Designing a nanobody against SecB

On the preprotein translocase subunit SecB, the nanobody discussed here covers a surface made of helices, a neighboring strand and nearby loops. Every structure and every effect on binding described below comes from computation, and none has been measured at the bench.

The target sequence is: MDKPVISLEKYEVDKINFSRTLTNEDKENGEAFDVSFSGGLTEDEKNGKVTISVTCIDKETFRKATVTVSGYFLINDTENIKEFLIVNGSAIIFPYVRSILSMVTSFDSETALLIPTVNILDIMKDKSEPK

The nanobody starts as: QVQLVESGGGSVQAGGSLRLSCAASGYTLSLALVGWFRQAPGKEREGVAALWGGSGVTYYADSVKGRFTVSLDNAKNTVYLQMNSLKPEDTALYYCAALVPDLDDFTPVKSTRYWGQGTQVTVSA

Here is the predicted structure of the unmutated complex.
Amino acid sequence: MDKPVISLEKYEVDKINFSRTLTNEDKENGEAFDVSFSGGLTEDEKNGKVTISVTCIDKETFRKATVTVSGYFLINDTENIKEFLIVNGSAIIFPYVRSILSMVTSFDSETALLIPTVNILDIMKDKSEPK
Amino acid sequence: QVQLVESGGGSVQAGGSLRLSCAASGYTLSLALVGWFRQAPGKEREGVAALWGGSGVTYYADSVKGRFTVSLDNAKNTVYLQMNSLKPEDTALYYCAALVPDLDDFTPVKSTRYWGQGTQVTVSA
């Protein structure tokens, strides 16, 4: 029986932050949507970790939200495992990040920040133009 | 060096179909986030479809759900956008993009976004 290259053992919500105070840097240079990825492997490469942190800034309502989630994976095949873990591990935990971010921005009487497909399509938008 | 080359654009009547291709060199797309964007004259570029290369998980903009399908052919290292039931509103320059993890860094992962040059799709009423 073939096992998947990685399997999710658990995930944890590391951080939820919501604020209606934007710094001058947020107002000047803040991205509406910013995503960062981190990964880790045990020395024997049998266990892996993927962390996704997403920050959303809505300048019109002066709202900033950050959500960070870590997934912990069992690794069954180590070929190209760093790349595989980041891409596939992120695909597995990204829906949790998206759901939590949408929920966090729906609590007050302002219109909730809509992130239903802010997913990979919005992540792939870039600060620079395509050339 | 990672390069993305789109092809398959052209003119078609409303209701027709086209398949766009994006061939990659310098990186294996099954190890990337891959997507399609489009930009109509006078409008901002918008995301159309995306695919997590390894898992095959896909996402679509609401305006194209049910009509467009993104897929990856690993053997050819090529991502496709099958566009069916085309409408004049789909007229745009279509771009392929890939988000590639930086192999030198892992914690935190830095990524580079690569773009193709674009292929024009024109849908006449």

Residues are numbered sequentially along each chain, without an antibody numbering scheme. Each design mutates the parent sequence, meaning the best nanobody so far, and is compared with it.

What happens with Leu99Tyr, in the binding loop CDR3, where leucine rests against target Met124? The calculation disfavors it, and the parent sequence stays. No reliable pose emerges, so we can only suspect that the larger, stiffer ring lacks room.

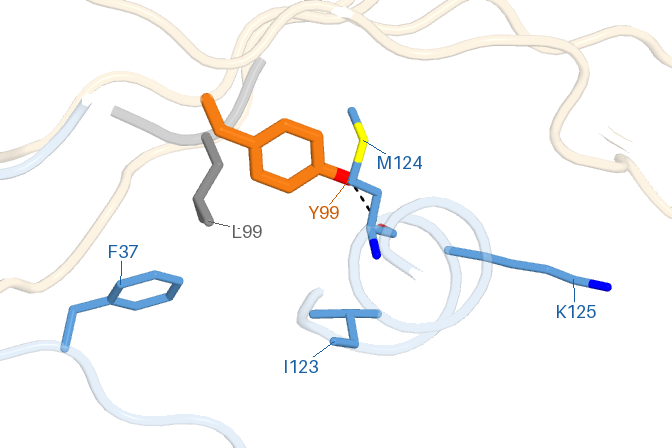
Leu99Tyr is shown near target Phe37 and Met124, with the old side chain gray, the new one orange and target residues blue. Each close-up shows one of several predicted models, with close polar atoms joined by dashes; the text goes by what most predictions agree on, which may be fewer bonds.

Thr107, also in CDR3, hydrogen bonds to the backbone of target Gly39. How does Thr107Val fare? It is less likely to bind, by the model, which cannot place it with confidence. Valine has threonine's shape but no hydroxyl, so losing that bond is a plausible cause.

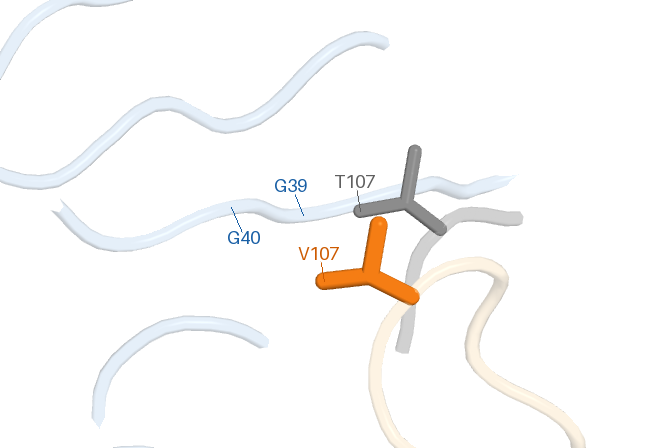
Thr107Val is shown beside target Gly39 and Gly40.

What about Leu31Arg + Gly54Asn + Tyr59Arg? Leu31 in CDR1 lies against target Asn80, Glu83 and Phe84, while in CDR2 Gly54 grazes target Val87 and Asn88 and Tyr59 meets target Ile120. The design is disfavored and has no dependable pose. Putting charges at two packing contacts may be costly, but the three effects cannot be separated.

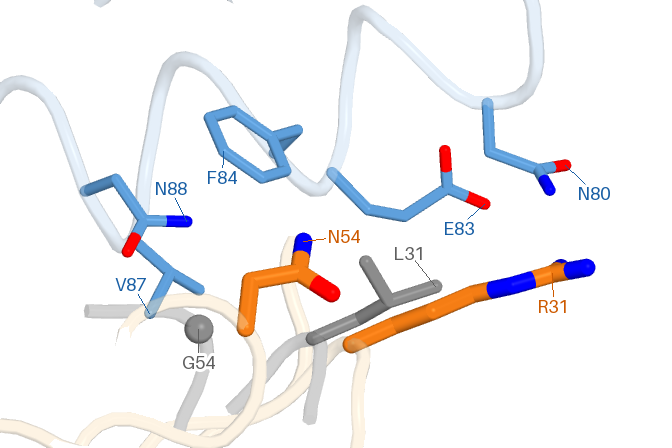
Leu31Arg and Gly54Asn appear with target Asn80, Glu83, Phe84, Val87 and Asn88.

Ser30 in CDR1, like Gly54, only brushes target Val87. Val109 in CDR3 pairs its backbone with target Phe37 and packs against that residue, Ser38 and Ile86. What would you expect of Ser30Asn + Gly54Thr + Val109Ile? By the model, binding becomes less likely, and the pose is uncertain. All three mutations add bulk, so crowding is possible, though no contacts confirm it.

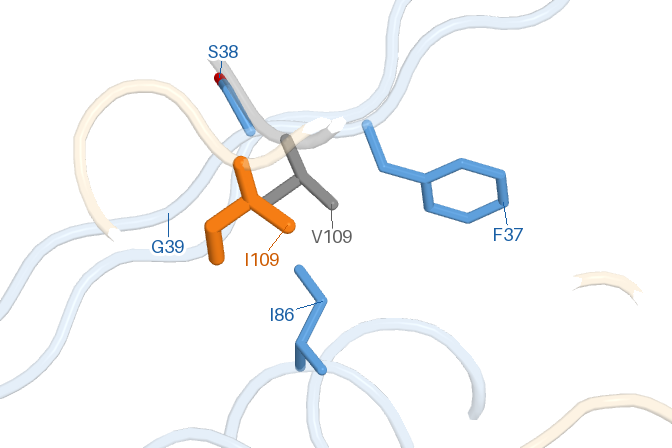
Val109Ile appears with target Phe37, Ser38, Gly39 and Ile86.

Phe106 in CDR3 shares a backbone hydrogen bond with target Gly39 and touches Gly39, Gly40, Lys82 and Ile86. Where does Phe106Leu lead? It is favored by the calculation and becomes the parent sequence. Leucine keeps the bond and the packing on target Gly39 and Ile86. Elsewhere, binder Ser111 gains hydrogen bonds to target Lys125 and binder Leu99 reaches target Leu121, although binder Pro101 leaves Ile86. The smaller side chain may let the loop settle more comfortably.

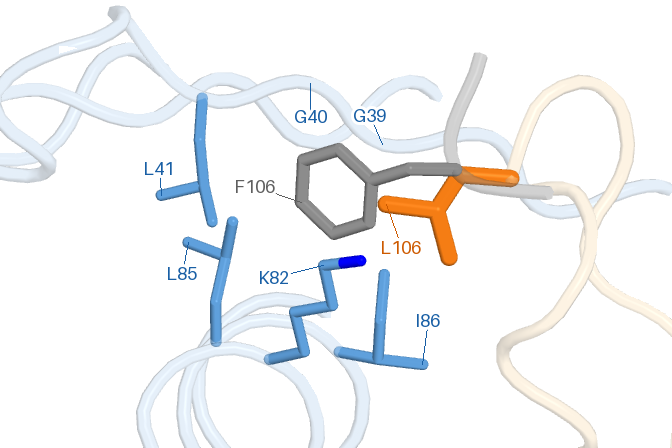
Phe106Leu is drawn among target Gly39, Gly40, Lys82 and Ile86.

And Lys110Tyr? This CDR3 lysine lies along target Asp126 and Lys127 and hydrogen bonds to the backbone of Glu129. The design is far less likely to bind, by the model, and yields no trustworthy pose. In this parent sequence, the flexible, positive side chain may help hold the loop against the target's highly charged tail.

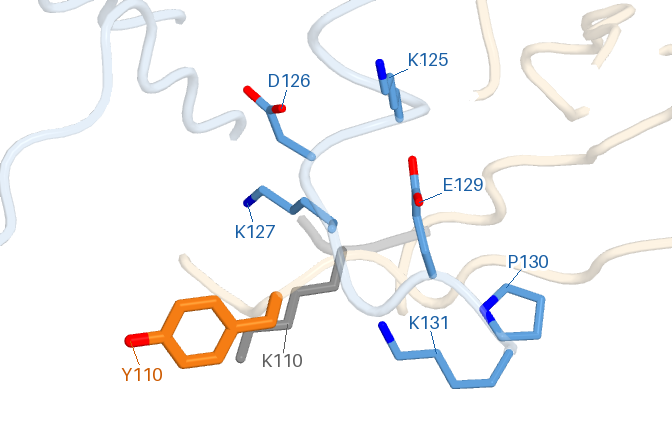
Lys110Tyr is drawn beside target Asp126, Lys127 and Glu129.

Ser55 in CDR2 makes a backbone hydrogen bond to target Asn88, and Ser111 in CDR3 bonds to the backbone of target Lys125 and Lys127. What follows from Ser55Phe + Ser111Phe? The calculation strongly favors the pair, and both are carried forward. Phe55 nestles against target Ile6, Phe84, Asn88 and Ile92, and Phe111 against target Phe37, Ile86 and Met124. Covering two hydrophobic patches probably outweighs the lost hydrogen bonds, though we cannot say which ring contributes more.

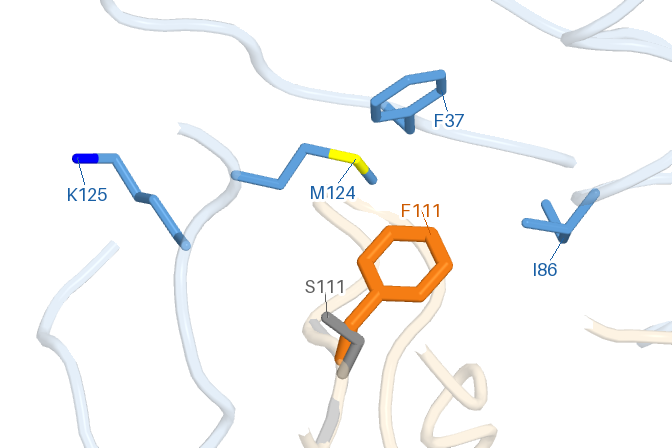
Ser111Phe is shown with target Phe37, Ile86, Met124 and Lys125.

How about Trp52Phe + Phe55Gln in CDR2? Trp52 spans target Phe37, Ser90, Ala91, Phe94 and Ile120, and Phe55 occupies the patch just described. The design is about as likely to bind, by the model, so the parent sequence stands. Phe52 retains target Ala91 and Ile120, while Gln55 touches target Asn88 and makes a backbone hydrogen bond to it. The contacts do not explain why so much packing can go at so little cost.

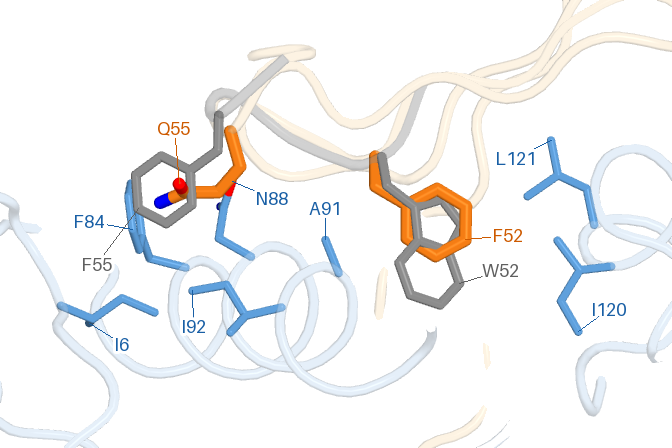
Trp52Phe + Phe55Gln is shown with target Ile6, Phe84, Asn88, Ala91 and Ile120.

What does Gly53His + Thr107Gln + Phe111Asn do? Gly53 in CDR2 skims target Val87 and Asn88, Thr107 now hardly reaches target Ser38 and Gly39, and Phe111 sits on target Phe37, Ile86 and Met124. This combination is heavily disfavored, with no convincing pose. A small polar asparagine would suit that hydrophobic patch poorly, but either of the other mutations could also be responsible.

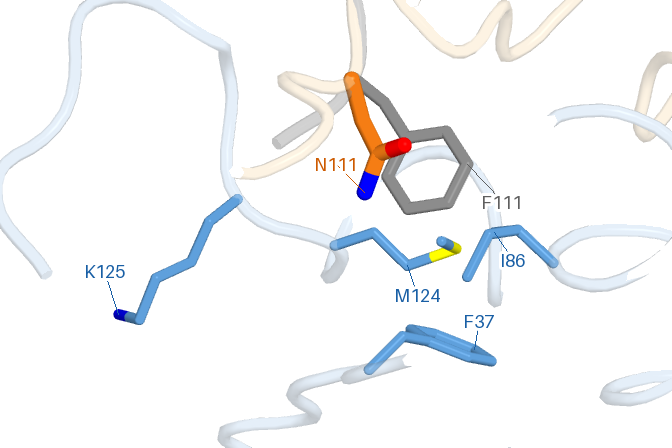
Phe111Asn is laid onto the earlier design's pose, near target Phe37, Ile86 and Met124.

Leu106 still holds the backbone of target Gly39 and packs against Gly39 and Ile86. What does the reversal, Leu106Phe, bring in this setting? The calculation disfavors it, so leucine remains. The ring keeps those contacts and adds target Gly40, Leu41 and Lys82, but a salt bridge from binder framework Arg45 to target Asp122 disappears. Extra bulk here may shift how the whole nanobody sits.

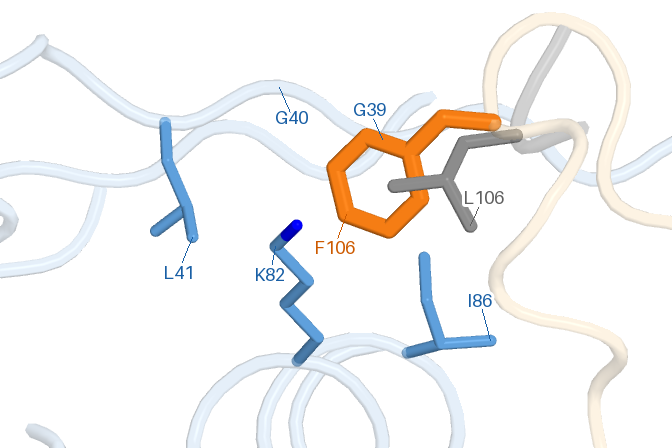
Leu106Phe appears among target Gly39, Gly40, Leu41, Lys82 and Ile86.

Lys110 now rests only on target Lys127. How does Lys110Tyr fare on this parent sequence? It is neither favored nor disfavored, and is not kept. Tyrosine lies against target Lys125, Lys127 and Pro130. The mutation that was so costly before may be tolerated because the phenylalanines now secure the interface, or because lysine no longer has a hydrogen bond to lose.

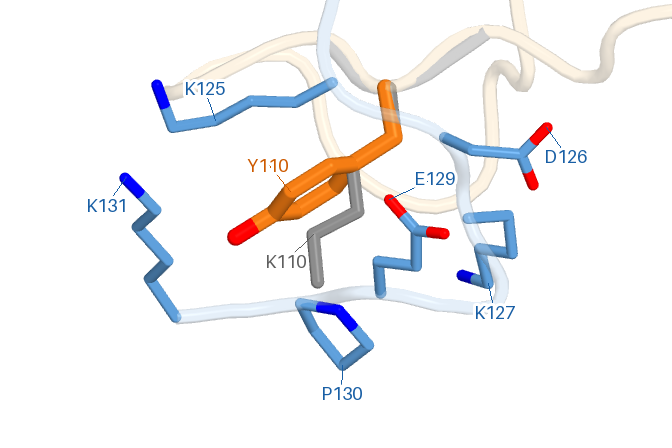
Lys110Tyr appears beside target Lys125, Lys127 and Pro130.

What of Asp105Asn, which removes a charge from a CDR3 residue with no lasting target contact? By the model, the likelihood of binding is essentially unchanged, and aspartate stays. Asparagine finds no steady partner either, which probably explains the indifference.

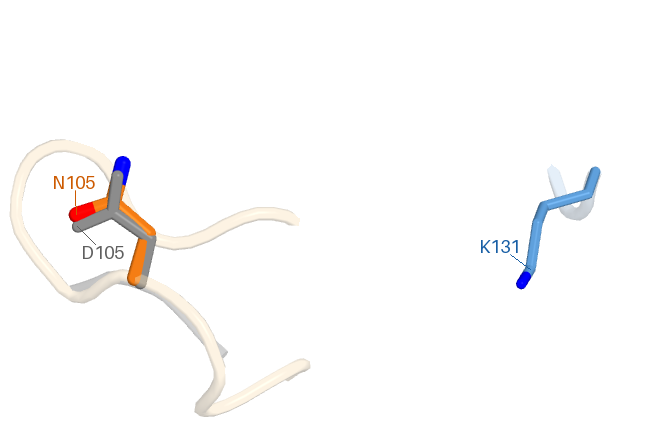
Asp105Asn is drawn with target Lys131.

Tyr59 at this stage leans on target Thr117. What happens when Tyr59Phe removes its hydroxyl? The calculation has no real preference, and the parent sequence is retained. Phenylalanine makes the same contact, suggesting that the ring is enough for it.

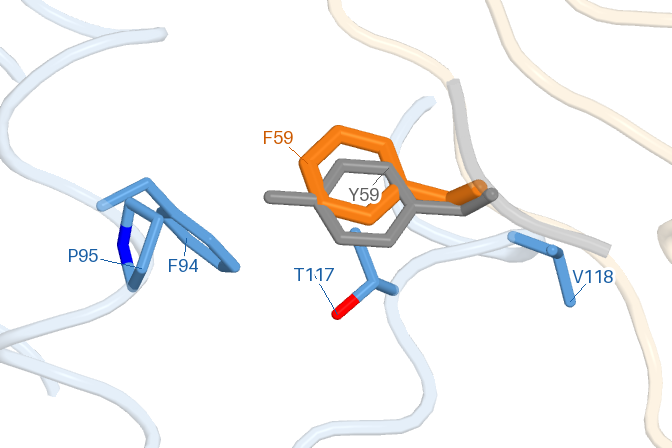
Tyr59Phe is drawn near target Phe94, Pro95, Thr117 and Val118.

How would you judge Ser30Arg + Leu31Asn + Leu99Thr? Ser30 just reaches target Asn88, Leu31 covers target Asn80, Glu83 and Phe84, and Leu99 contacts target Leu121 and Met124. This design is more likely to bind, by the model, and becomes the parent sequence. Arg30 lies on target Phe84 and makes a backbone hydrogen bond to Asn88, Asn31 keeps target Glu83 and Phe84, and Thr99 keeps target Met124. Binder Tyr27 gains target Glu83 and binder Trp52 gains target Ile123, while binder Arg45 loses its salt bridge. CDR1 may fit the helix better, but no single mutation can take the credit.

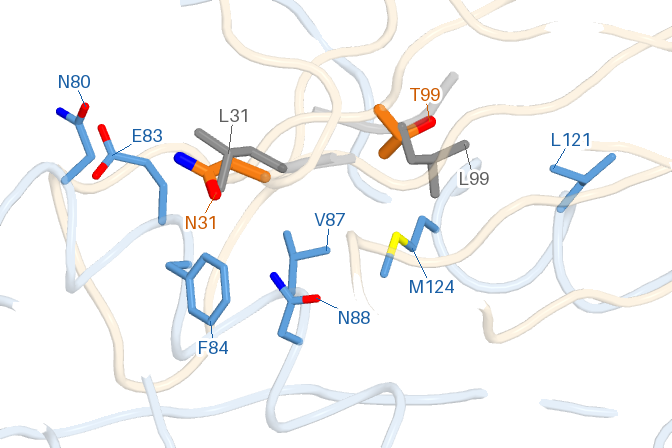
Leu31Asn and Leu99Thr are shown with target Asn80, Glu83, Phe84, Leu121 and Met124.

Val109 still pairs with the backbone of target Phe37 and touches Phe37, Ser38 and Ile86. What is the verdict on Val109Asp? It is disfavored by the calculation and set aside. Aspartate makes no stable contact, and binder Pro101 and Phe111 both lose target Ile86, even as binder Leu106 gains packing. A charge is probably too costly to bury here, loosening this stretch from the strand.

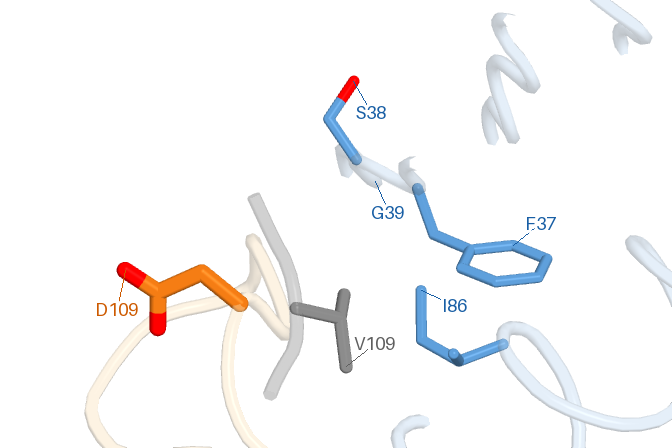
Val109Asp is shown beside target Phe37, Ser38, Gly39 and Ile86.

Ala50 in CDR2 touches target Leu121. What comes of Ala50Leu? The calculation favors it, and it joins the parent sequence. Leucine reaches both Ile120 and Leu121 on the target, plausibly filling hydrophobic space that alanine leaves open. Among the accompanying shifts, binder Trp52 gives up target Ile120 and hydrogen bonds to Ser90, and binder Arg113 forms a salt bridge with target Asp122.

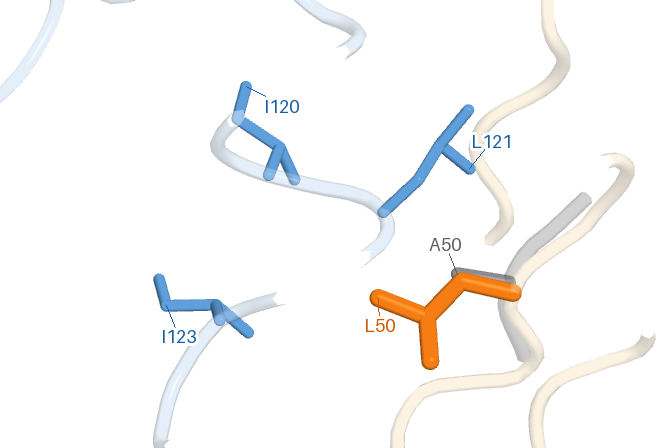
Ala50Leu appears with target Ile120, Leu121 and Ile123.

What should we make of Tyr59Arg + Phe111Leu + Arg113Lys? Tyr59 now rests on target Ile120, Phe111 covers target Phe37, Ile86 and Met124, and Arg113 in CDR3 pairs with target Asp122. By the model, this design is much less likely to bind. Arg59 moves to target Thr117 and Leu111 loses target Ile86, whereas Lys113 keeps the salt bridge and adds contacts with target Leu121. Binder Trp52, Val57 and Thr99 also lose some packing. Thinner hydrophobic coverage is a reasonable explanation, though it cannot be pinned on one mutation.

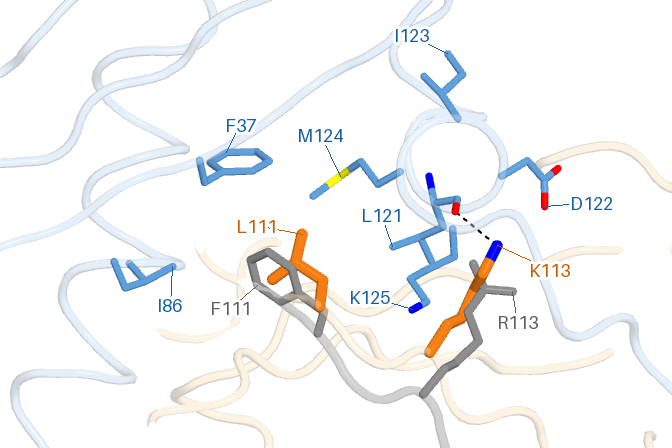
Arg113Lys and Phe111Leu appear with target Phe37, Ile86, Leu121, Asp122 and Met124.

The best design overall therefore carries Ser30Arg + Leu31Asn + Ala50Leu + Ser55Phe + Leu99Thr + Phe106Leu + Ser111Phe. The calculation strongly favors it over the start and predicts its interface with confidence.

Its sequence is: QVQLVESGGGSVQAGGSLRLSCAASGYTLRNALVGWFRQAPGKEREGVALLWGGFGVTYYADSVKGRFTVSLDNAKNTVYLQMNSLKPEDTALYYCAATVPDLDDLTPVKFTRYWGQGTQVTVSA

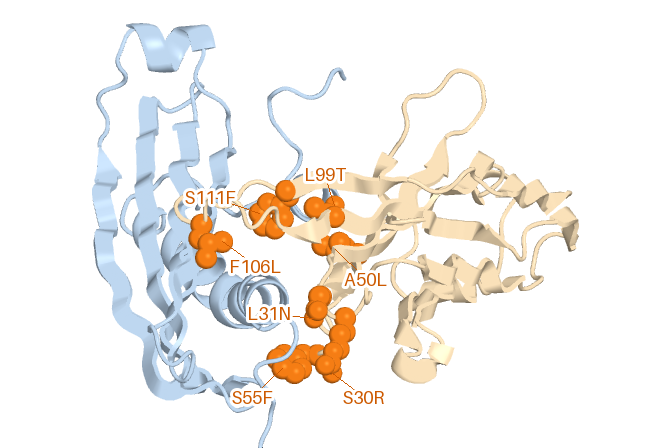
The whole final complex shows the target in pale blue and the binder in pale orange, with side chains that differ from the start as orange spheres.

What, then, does SecB want from a binder? The predictions favor a CDR3 that pairs its backbone with the target strand, binder Leu106 with Gly39 and binder Val109 with Phe37. Leucine is preferred to phenylalanine at position 106 in both directions of the swap, and to alanine at position 50, facing target Ile120 and Leu121. The largest predicted gain comes from phenylalanines at binder positions 55 and 111 together, the latter covering target Phe37, Ile86 and Met124. Binder Trp52 packs broadly, although changing it along with Phe55 is tolerated. Around this core, the favored design has Arg30, Asn31 and Thr99, supported only as a group, and Arg113 opposite target Asp122.

The predictions argue against a negative charge at binder position 109, a bulky ring at 99 or 106, and removing the hydroxyl at 107. Either ring tried at 59 serves, while arginine there, or a smaller residue in place of Phe111, appears only in disfavored combinations. Tyrosine at 110 ranges from very costly to neutral, so a mutation is best judged within the sequence that will carry it.